A tyrosine sits at the heart of this binding site, near the end of a helix, with hydrophobic side chains beside it and charged ones around the rim. It belongs to a dual specificity protein phosphatase family protein from a Chloroflexota bacterium, and the sequence shown may be just one domain.

The target: MTADWITQRLAVSGYPSSKTDFGQFDAIINVDKYTPYKTDTYTEHLPLLDGPGNPPEEVAIVVRRIDHLTAKGRLLVHCASGVSRSPFVIALYFTWRYGLFWDDALGLVAKRRTRALNIDRGLLEQTEQVLAALANGRR

The starting design, a 70-residue minibinder: MDPEARRFFEREMRPIRELFSLPYPGPSIEDLASGRGLSKLDPEDLRLFRRAVAFLYRRLAEFVRERRRR

This is the structural model for those sequences.
């Protein structure tokens, strides 16, 4: 599975494999249900549904972990195919952290991912609820 | 600018530099005021960069205001 670097400290992919050079990452956030690989790299397993029904607070937690871990080192955020859940949380991170308009944040991730994004409609419908949860938690 | 406000700005500017692959040390406050160091960005990236910096300036103003109320 090919990882794409969205920033100097943040990469996105689908499932890592036995061929993945885990040495390029200091941490991993896995937002899929499964972990079909083994690694010694520090990993946070924060599963999200690829669809509606994620509590907005749990999505917001993932975004805050992205901010924390990218401050410390190089982070991989992955889901199964790297085109829905992981790009979604990264775009939320860009919107929240840098104040970008949502469409601009999505466009930035899409530009730097080598596969076309296919973000689930049920996830997209929750964008504003998650951004509200992020704003409240910053308090 | 006082030293605490400058440290806040520089800390928060680092992820913006990294988002747009600007070299370290990236644009200083003085560079942004003069427009120096931004010629490497294409027009779309420059637009996004300026929005991120404007957001940072709003956060800086809030940071300074919160300290004055203490």

Every structure and binding effect here is inferred by computation, and none has been observed experimentally.

That tyrosine is the target's Tyr98, and the binder meets it with Pro15, Ile16 and Leu19 from helix 1 and Phe55 from helix 3. Nearby, the binder's Arg51 lies along the target loop from Gly99 to Phe101, and salt bridges line the edges. Each mutant is built on the current lead, the best design so far, and compared with it.

## Positions 55 and 59

What does F55Q + R59H do to the starting design? It underperforms in silico by a wide margin. The binder's Phe55 packed against the target's Arg97, Tyr98 and Gly99, while its Arg59 sat near the like-charged Arg97. The mutant has no reliable pose. Histidine might ease the repulsion, but losing a broad aromatic face plausibly costs more.

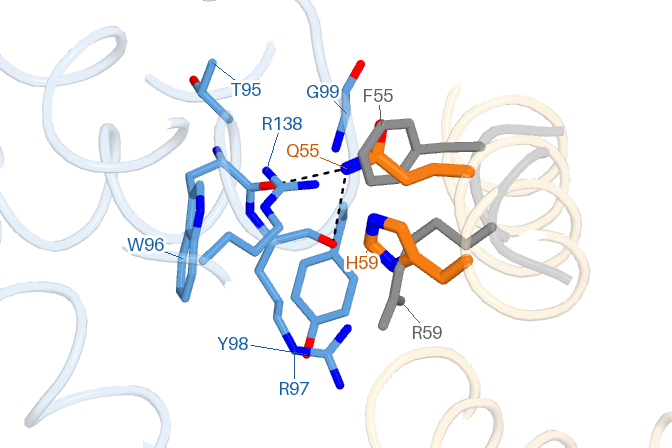
F55Q + R59H near the target's Arg97, Tyr98 and Gly99, with old side chains in gray, new ones in orange and target residues in blue. Dashes in these pictures mark polar contacts in a single prediction; the description keeps to bonds found in a majority of the models.

## Positions 39 and 40

How does S39P + K40E fare? It outperforms the starting design in silico and becomes the current lead, so both mutations carry forward. Neither of these binder loop positions touches the target steadily, before or after, so contacts do not explain the gain. Proline may stiffen the loop, or the charge reversal may suit a site rich in basic residues.

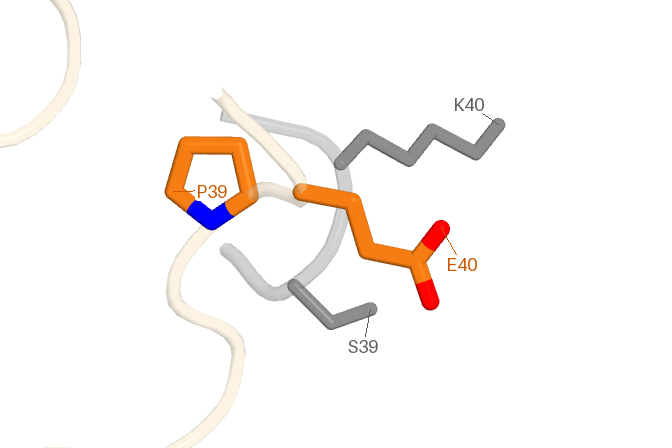
S39P + K40E, with the old binder laid onto the new pose and no target residue close enough to draw.

## Positions 18 and 51

What happens with E18D + R51K, which keeps both charges? The mutant badly underperforms in silico. On the binder, Asp18 retains the salt bridge Glu18 made with the target's Arg9, and trades packing on Gln8 for a backbone hydrogen bond. Lys51 still lies against the target's Leu100 and Phe101, but loses arginine's packing on Gly99 and its hydrogen bond to that backbone. This suggests that charge alone cannot replace arginine's flat, hydrogen-bonding tip, though the shorter acid may contribute too.

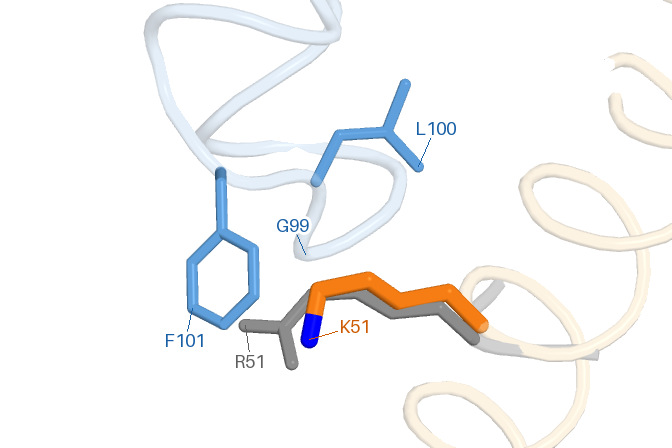
R51K beside the target's Gly99, Leu100 and Phe101.

## Positions 3 and 39

Does P3E + P39S change the picture? In silico, it underperforms the current lead. Position 3 in the binder's first helix and position 39 in its loop have no steady target contact in either design, so the interface offers no explanation. Restoring Ser39 may undo a useful loop constraint, but P3E could equally be responsible.

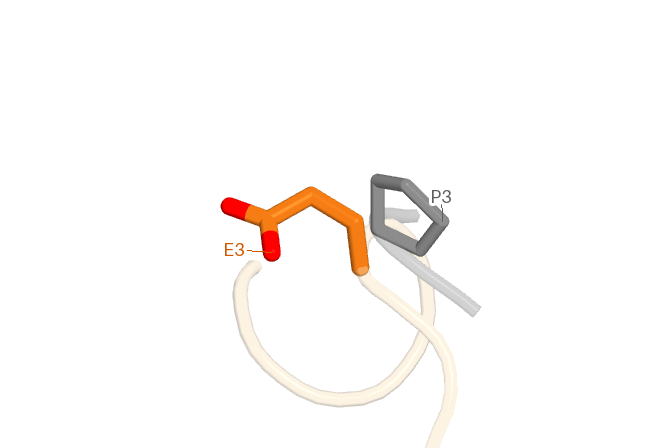
P3E, with no target residue near enough to be drawn.

## Positions 18 and 20

What about two leucines in helix 1, E18L + F20L? This pair underperforms severely in silico. The binder's Glu18 packed on the target's Gln8 and paired with Arg9, whereas Phe20 only grazed Arg112. No dependable pose emerges for the mutant. Leucine cannot form the salt bridge, and a smaller residue at 20 might also disturb the binder's own packing.

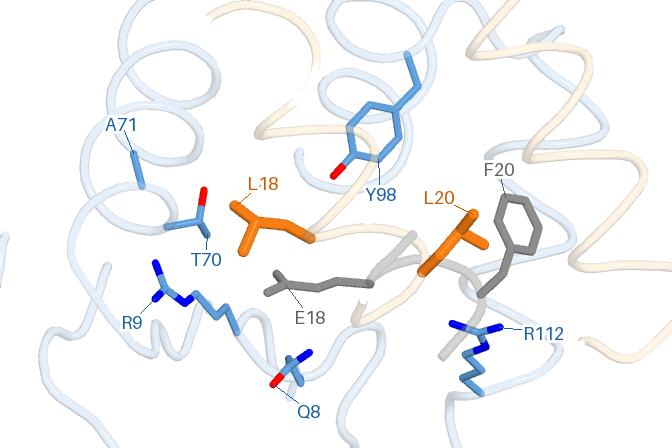
E18L + F20L with the target's Gln8, Arg9, Tyr98 and Arg112.

## Positions 16 and 47

Where does I16N + R47Q land? Far below the current lead: it underperforms heavily in silico. The binder's Ile16 rested on the target's Tyr98, and its Arg47, in helix 3, formed a salt bridge with Asp104. The mutant's placement is uncertain. Asparagine is a poor substitute for a greasy surface against a ring, and glutamine has no charge to offer an acid, so either loss could matter.

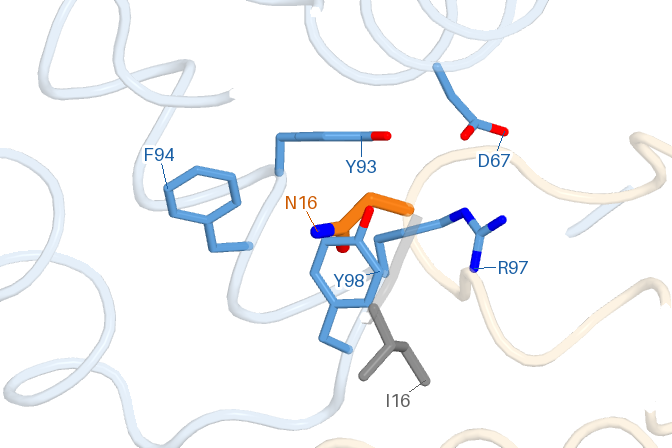
I16N, laid onto the earlier design's pose, near the target's Phe94, Arg97 and Tyr98.

## Positions 51 and 52

How does the more hydrophobic R51L + A52M compare? It underperforms in silico. The binder's Leu51 packs only on the target's Phe101, giving up arginine's contacts with Gly99 and Leu100. Met52 settles against Tyr98 and Leu100, which alanine scarcely reached, but the binder's Leu19 loses its packing on Tyr98. The new hydrophobic contact apparently fails to repay what is lost.

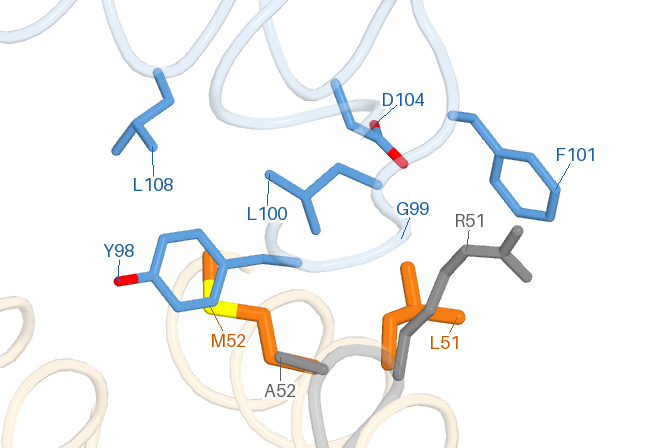
R51L + A52M among the target's Tyr98, Gly99, Leu100 and Phe101.

## Positions 42 and 51

What comes of D42V + R51Y? The mutant underperforms sharply in silico. In the current lead, the binder's loop residue Asp42 only brushes the target's Lys111, while Arg51 both packs on the Gly99 loop and hydrogen-bonds to it. The mutant cannot be placed with confidence. A rigid tyrosine may be unable to follow arginine's path, and valine removes an acid near a lysine.

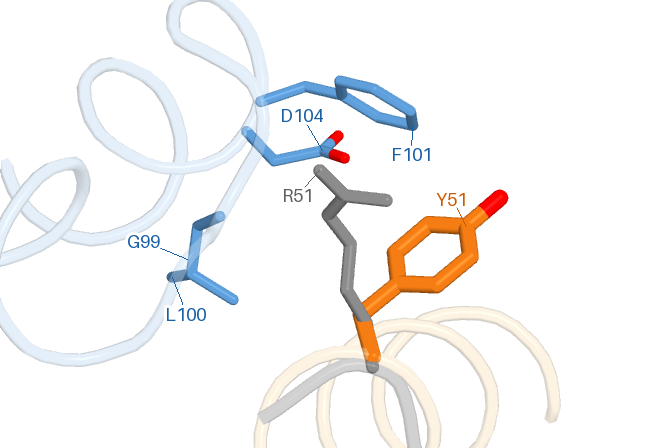
R51Y with the target's Gly99, Leu100, Phe101 and Asp104.

## Positions 18 and 48

And E18L + L48F? It underperforms in silico, and the gap is large. The binder's Leu18 packs on the target's Arg9 without the former salt bridge. Phe48 keeps leucine's contact with Asp104 and also reaches Leu100 and Leu108. Elsewhere, the binder's Ser21 gains packing on Gln8 and its Asp45 a salt bridge with Arg112.

However, the binder's Leu19 loses its backbone hydrogen bond to Arg112, Arg51 its packing on Gly99, and Phe55 its packing on Arg97. One reading is that the bulkier ring nudges the binder out of register, trading central contacts for less useful ones.

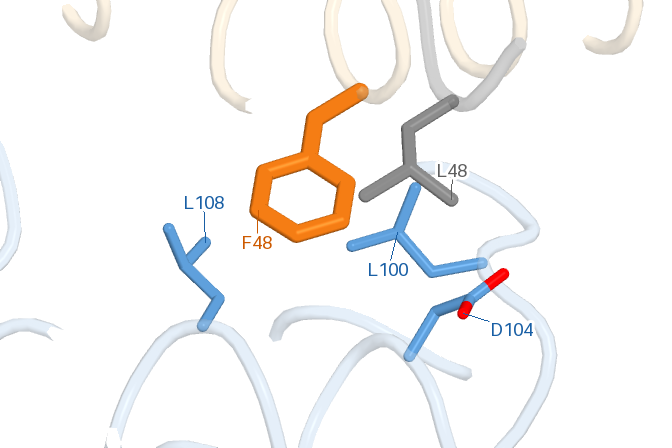
L48F against the target's Leu100, Asp104 and Leu108.

## Positions 52 and 55

What is the effect of A52E + F55N? In silico, this mutant underperforms by a long way. The binder's Ala52 lay just within reach of the target's Tyr98 and Leu100, and Phe55 covered Arg97 through Gly99. With no trustworthy pose, the likely explanation is that a charge and a small amide suit this largely nonpolar patch poorly.

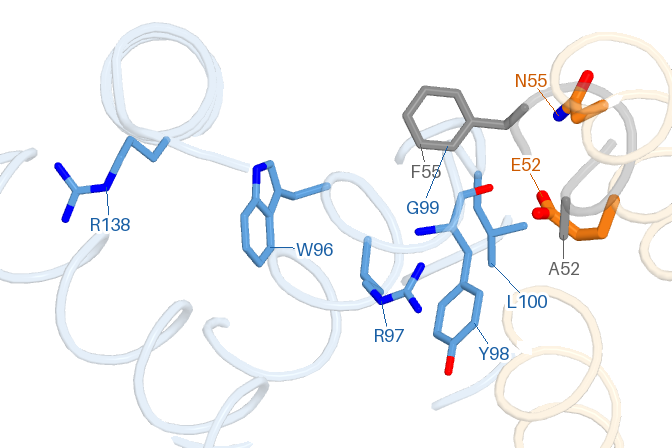
A52E + F55N near the target's Arg97, Tyr98, Gly99 and Leu100.

## Positions 47 and 55

How does R47S + F55L turn out? It greatly underperforms the current lead in silico. Serine cannot reproduce the salt bridge from the binder's Arg47 to the target's Asp104. Leucine keeps position 55 hydrophobic, but lacks the flat face that lay over Arg97 and Tyr98. The pose is unresolved, and the blame cannot be divided.

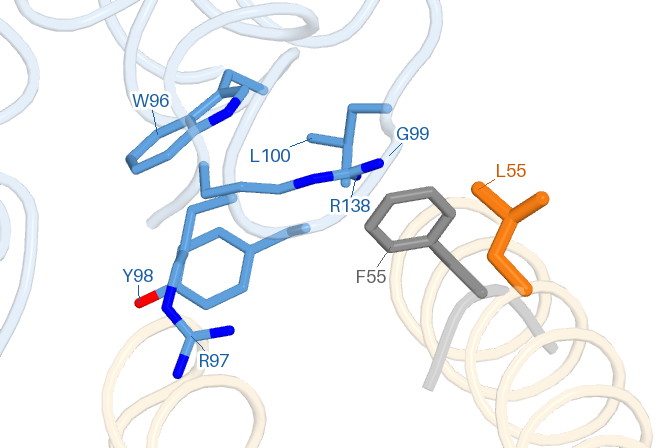
F55L beside the target's Arg97, Tyr98 and Gly99.

## Positions 14 and 18

What does R14E + E18Y deliver? A mutant that underperforms in silico. The binder's Arg14 sat near the target's like-charged Arg9, and Glu14 removes that pairing without making any steady contact. Tyr18 packs on Arg9 and hydrogen-bonds to it, replacing the salt bridge and the Gln8 contact. The binder also gains a backbone hydrogen bond from Pro15 to Tyr98, and packing of Leu19 on Thr7. A neutral partner may simply serve Arg9 less well than an acid.

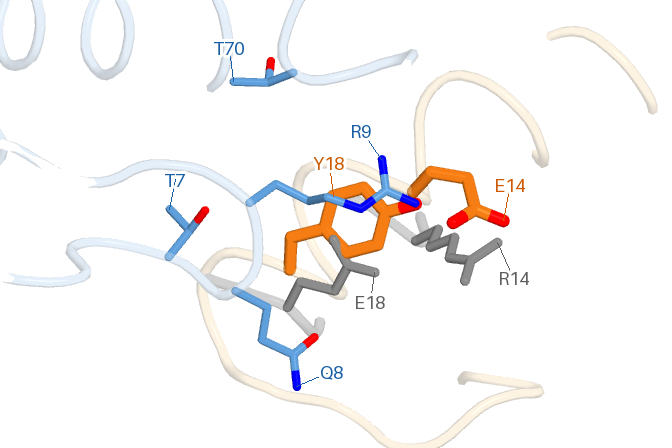
R14E + E18Y with the target's Thr7, Gln8 and Arg9.

## Positions 21 and 47

Does S21N + R47Y shift the balance? It underperforms the current lead in silico. Asn21, in a binder loop, skims the target's Gln8 just as serine did. Tyr47 only glances off Phe101 and Asp104, where arginine made a salt bridge. That lost charge pair is the likelier cause.

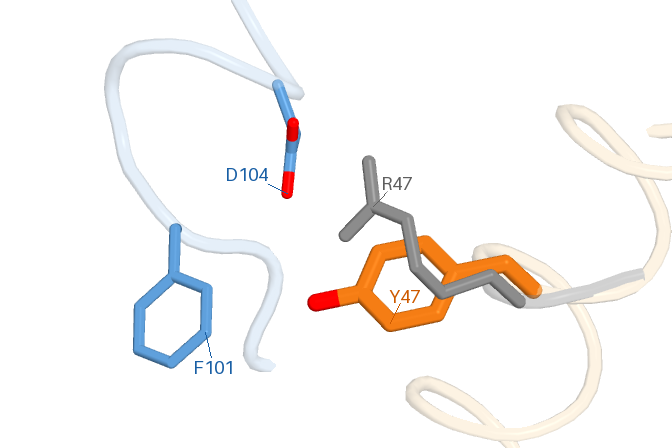
R47Y next to the target's Phe101 and Asp104.

## Positions 12 and 51

What follows from E12Q + R51S? The design underperforms drastically in silico. The binder's Gln12 keeps a hydrogen bond to the target's Arg97 in place of a salt bridge. Ser51 hardly reaches Gly99 and Leu100, losing arginine's hydrogen bond and its packing along the loop. A new backbone hydrogen bond from the binder's Pro15 to Tyr98 does not appear to compensate.

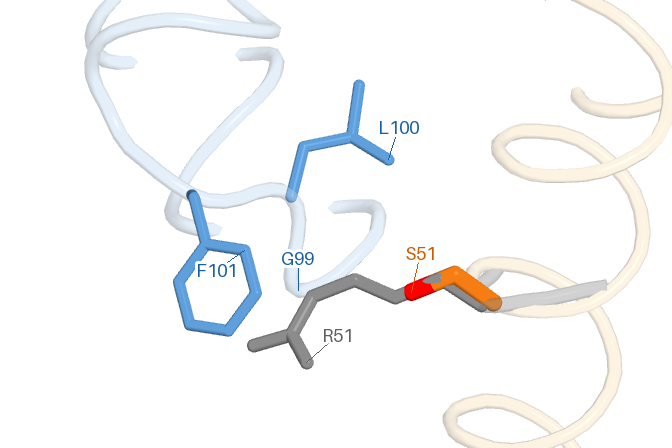
R51S facing the target's Gly99, Leu100 and Phe101.

## Positions 14 and 21

How do the two histidines of R14H + S21H perform? Together they underperform in silico. The binder's His14 relieves the like-charge pairing with the target's Arg9 and touches it only lightly. His21 grazes Arg112 as well as the Gln8 that serine skimmed. Such faint contacts do not explain the decline.

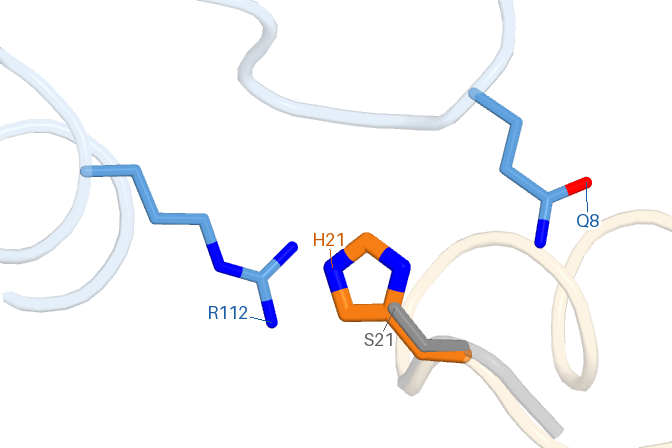
S21H with the target's Gln8 and Arg112.

## Positions 24 and 33

What happens with Y24Q + A33L? It outperforms the current lead in silico and takes its place, with both mutations kept. Neither position 24, in a binder loop, nor position 33, in helix 2, contacts the target steadily before or after. The binder's Arg14 no longer sits close to the target's Arg9, but direct substitutions at 14 brought no gain in their mutants. The benefit may instead come from how the binder holds its shape.

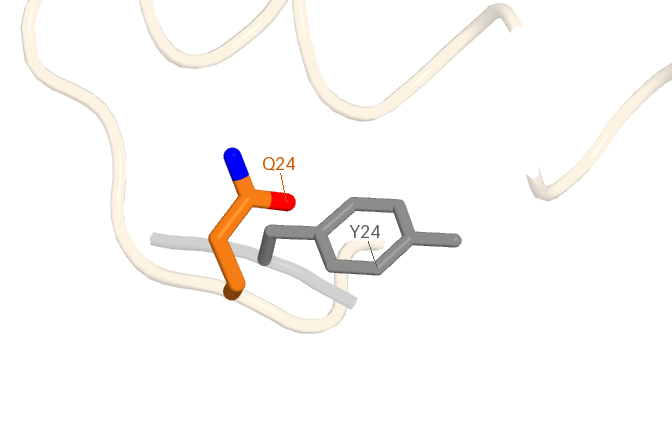
Y24Q, with no target residue close enough to show.

## Positions 55 and 59, another pairing

What does F55L + R59M do in this background? It underperforms in silico by a large margin. Methionine removes the binder's positive charge near the target's Arg97, while leucine replaces the ring that packed on Arg97, Tyr98 and Gly99. No convincing pose results. Every mutant lacking Phe55 has ended this way, which points to the ring, although it was never changed alone.

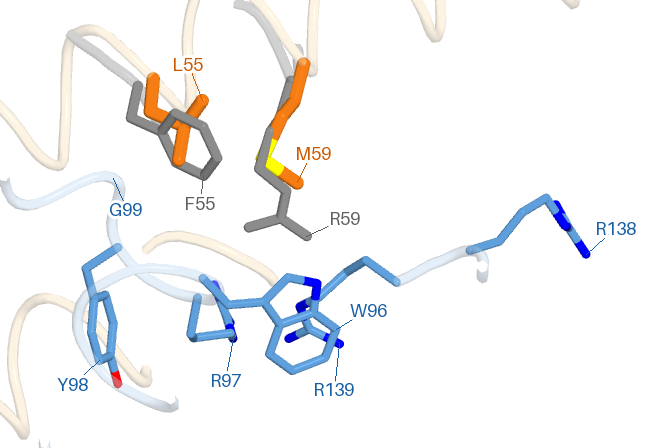
F55L + R59M near the target's Arg97, Tyr98, Gly99 and Arg138.

## What the target wants

The best design overall carries Y24Q + A33L + S39P + K40E. It far outperforms the starting design in silico and has a confidently predicted interface, yet none of its mutations touches the target steadily.

The final sequence: MDPEARRFFEREMRPIRELFSLPQPGPSIEDLLSGRGLPELDPEDLRLFRRAVAFLYRRLAEFVRERRRR

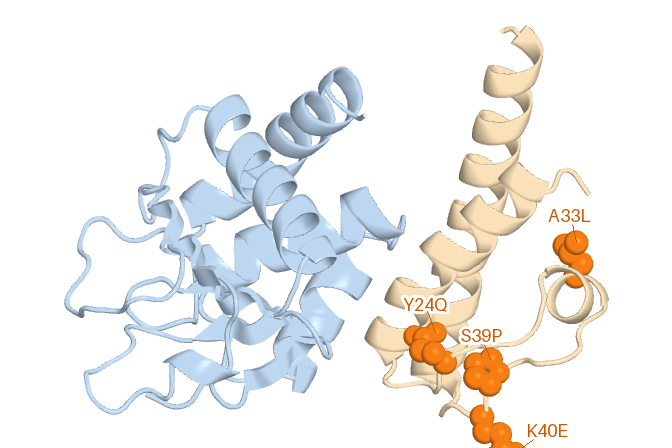
The final complex, with the target in pale blue, the binder in pale orange and the side chains that differ from the start as orange spheres.

The predictions favor a hydrophobic cradle for the target's Tyr98, built from the binder's Pro15, Ile16, Leu19 and an aromatic Phe55. Leu19 also reaches the target's Phe94 and Leu108, and its backbone hydrogen-bonds to Arg112. At binder position 51 they favor arginine, which can lie along the loop from Gly99 to Phe101 and hydrogen-bond to its backbone.

Around that core, the modelled interface calls for complementary charges: binder acids at 12 and 18 for the target's Arg97 and Arg9, acids at 42 and 45 near Lys111, and arginine at 47 for Asp104.

Since mutations came in pairs, individual effects remain inferences. Still, the predictions argue against polar residues at 16 or 55, a smaller hydrophobe at 55, extra bulk at 48, replacing Arg51 and neutralizing the salt bridges. They favor keeping this contact surface intact and refining the scaffold behind it.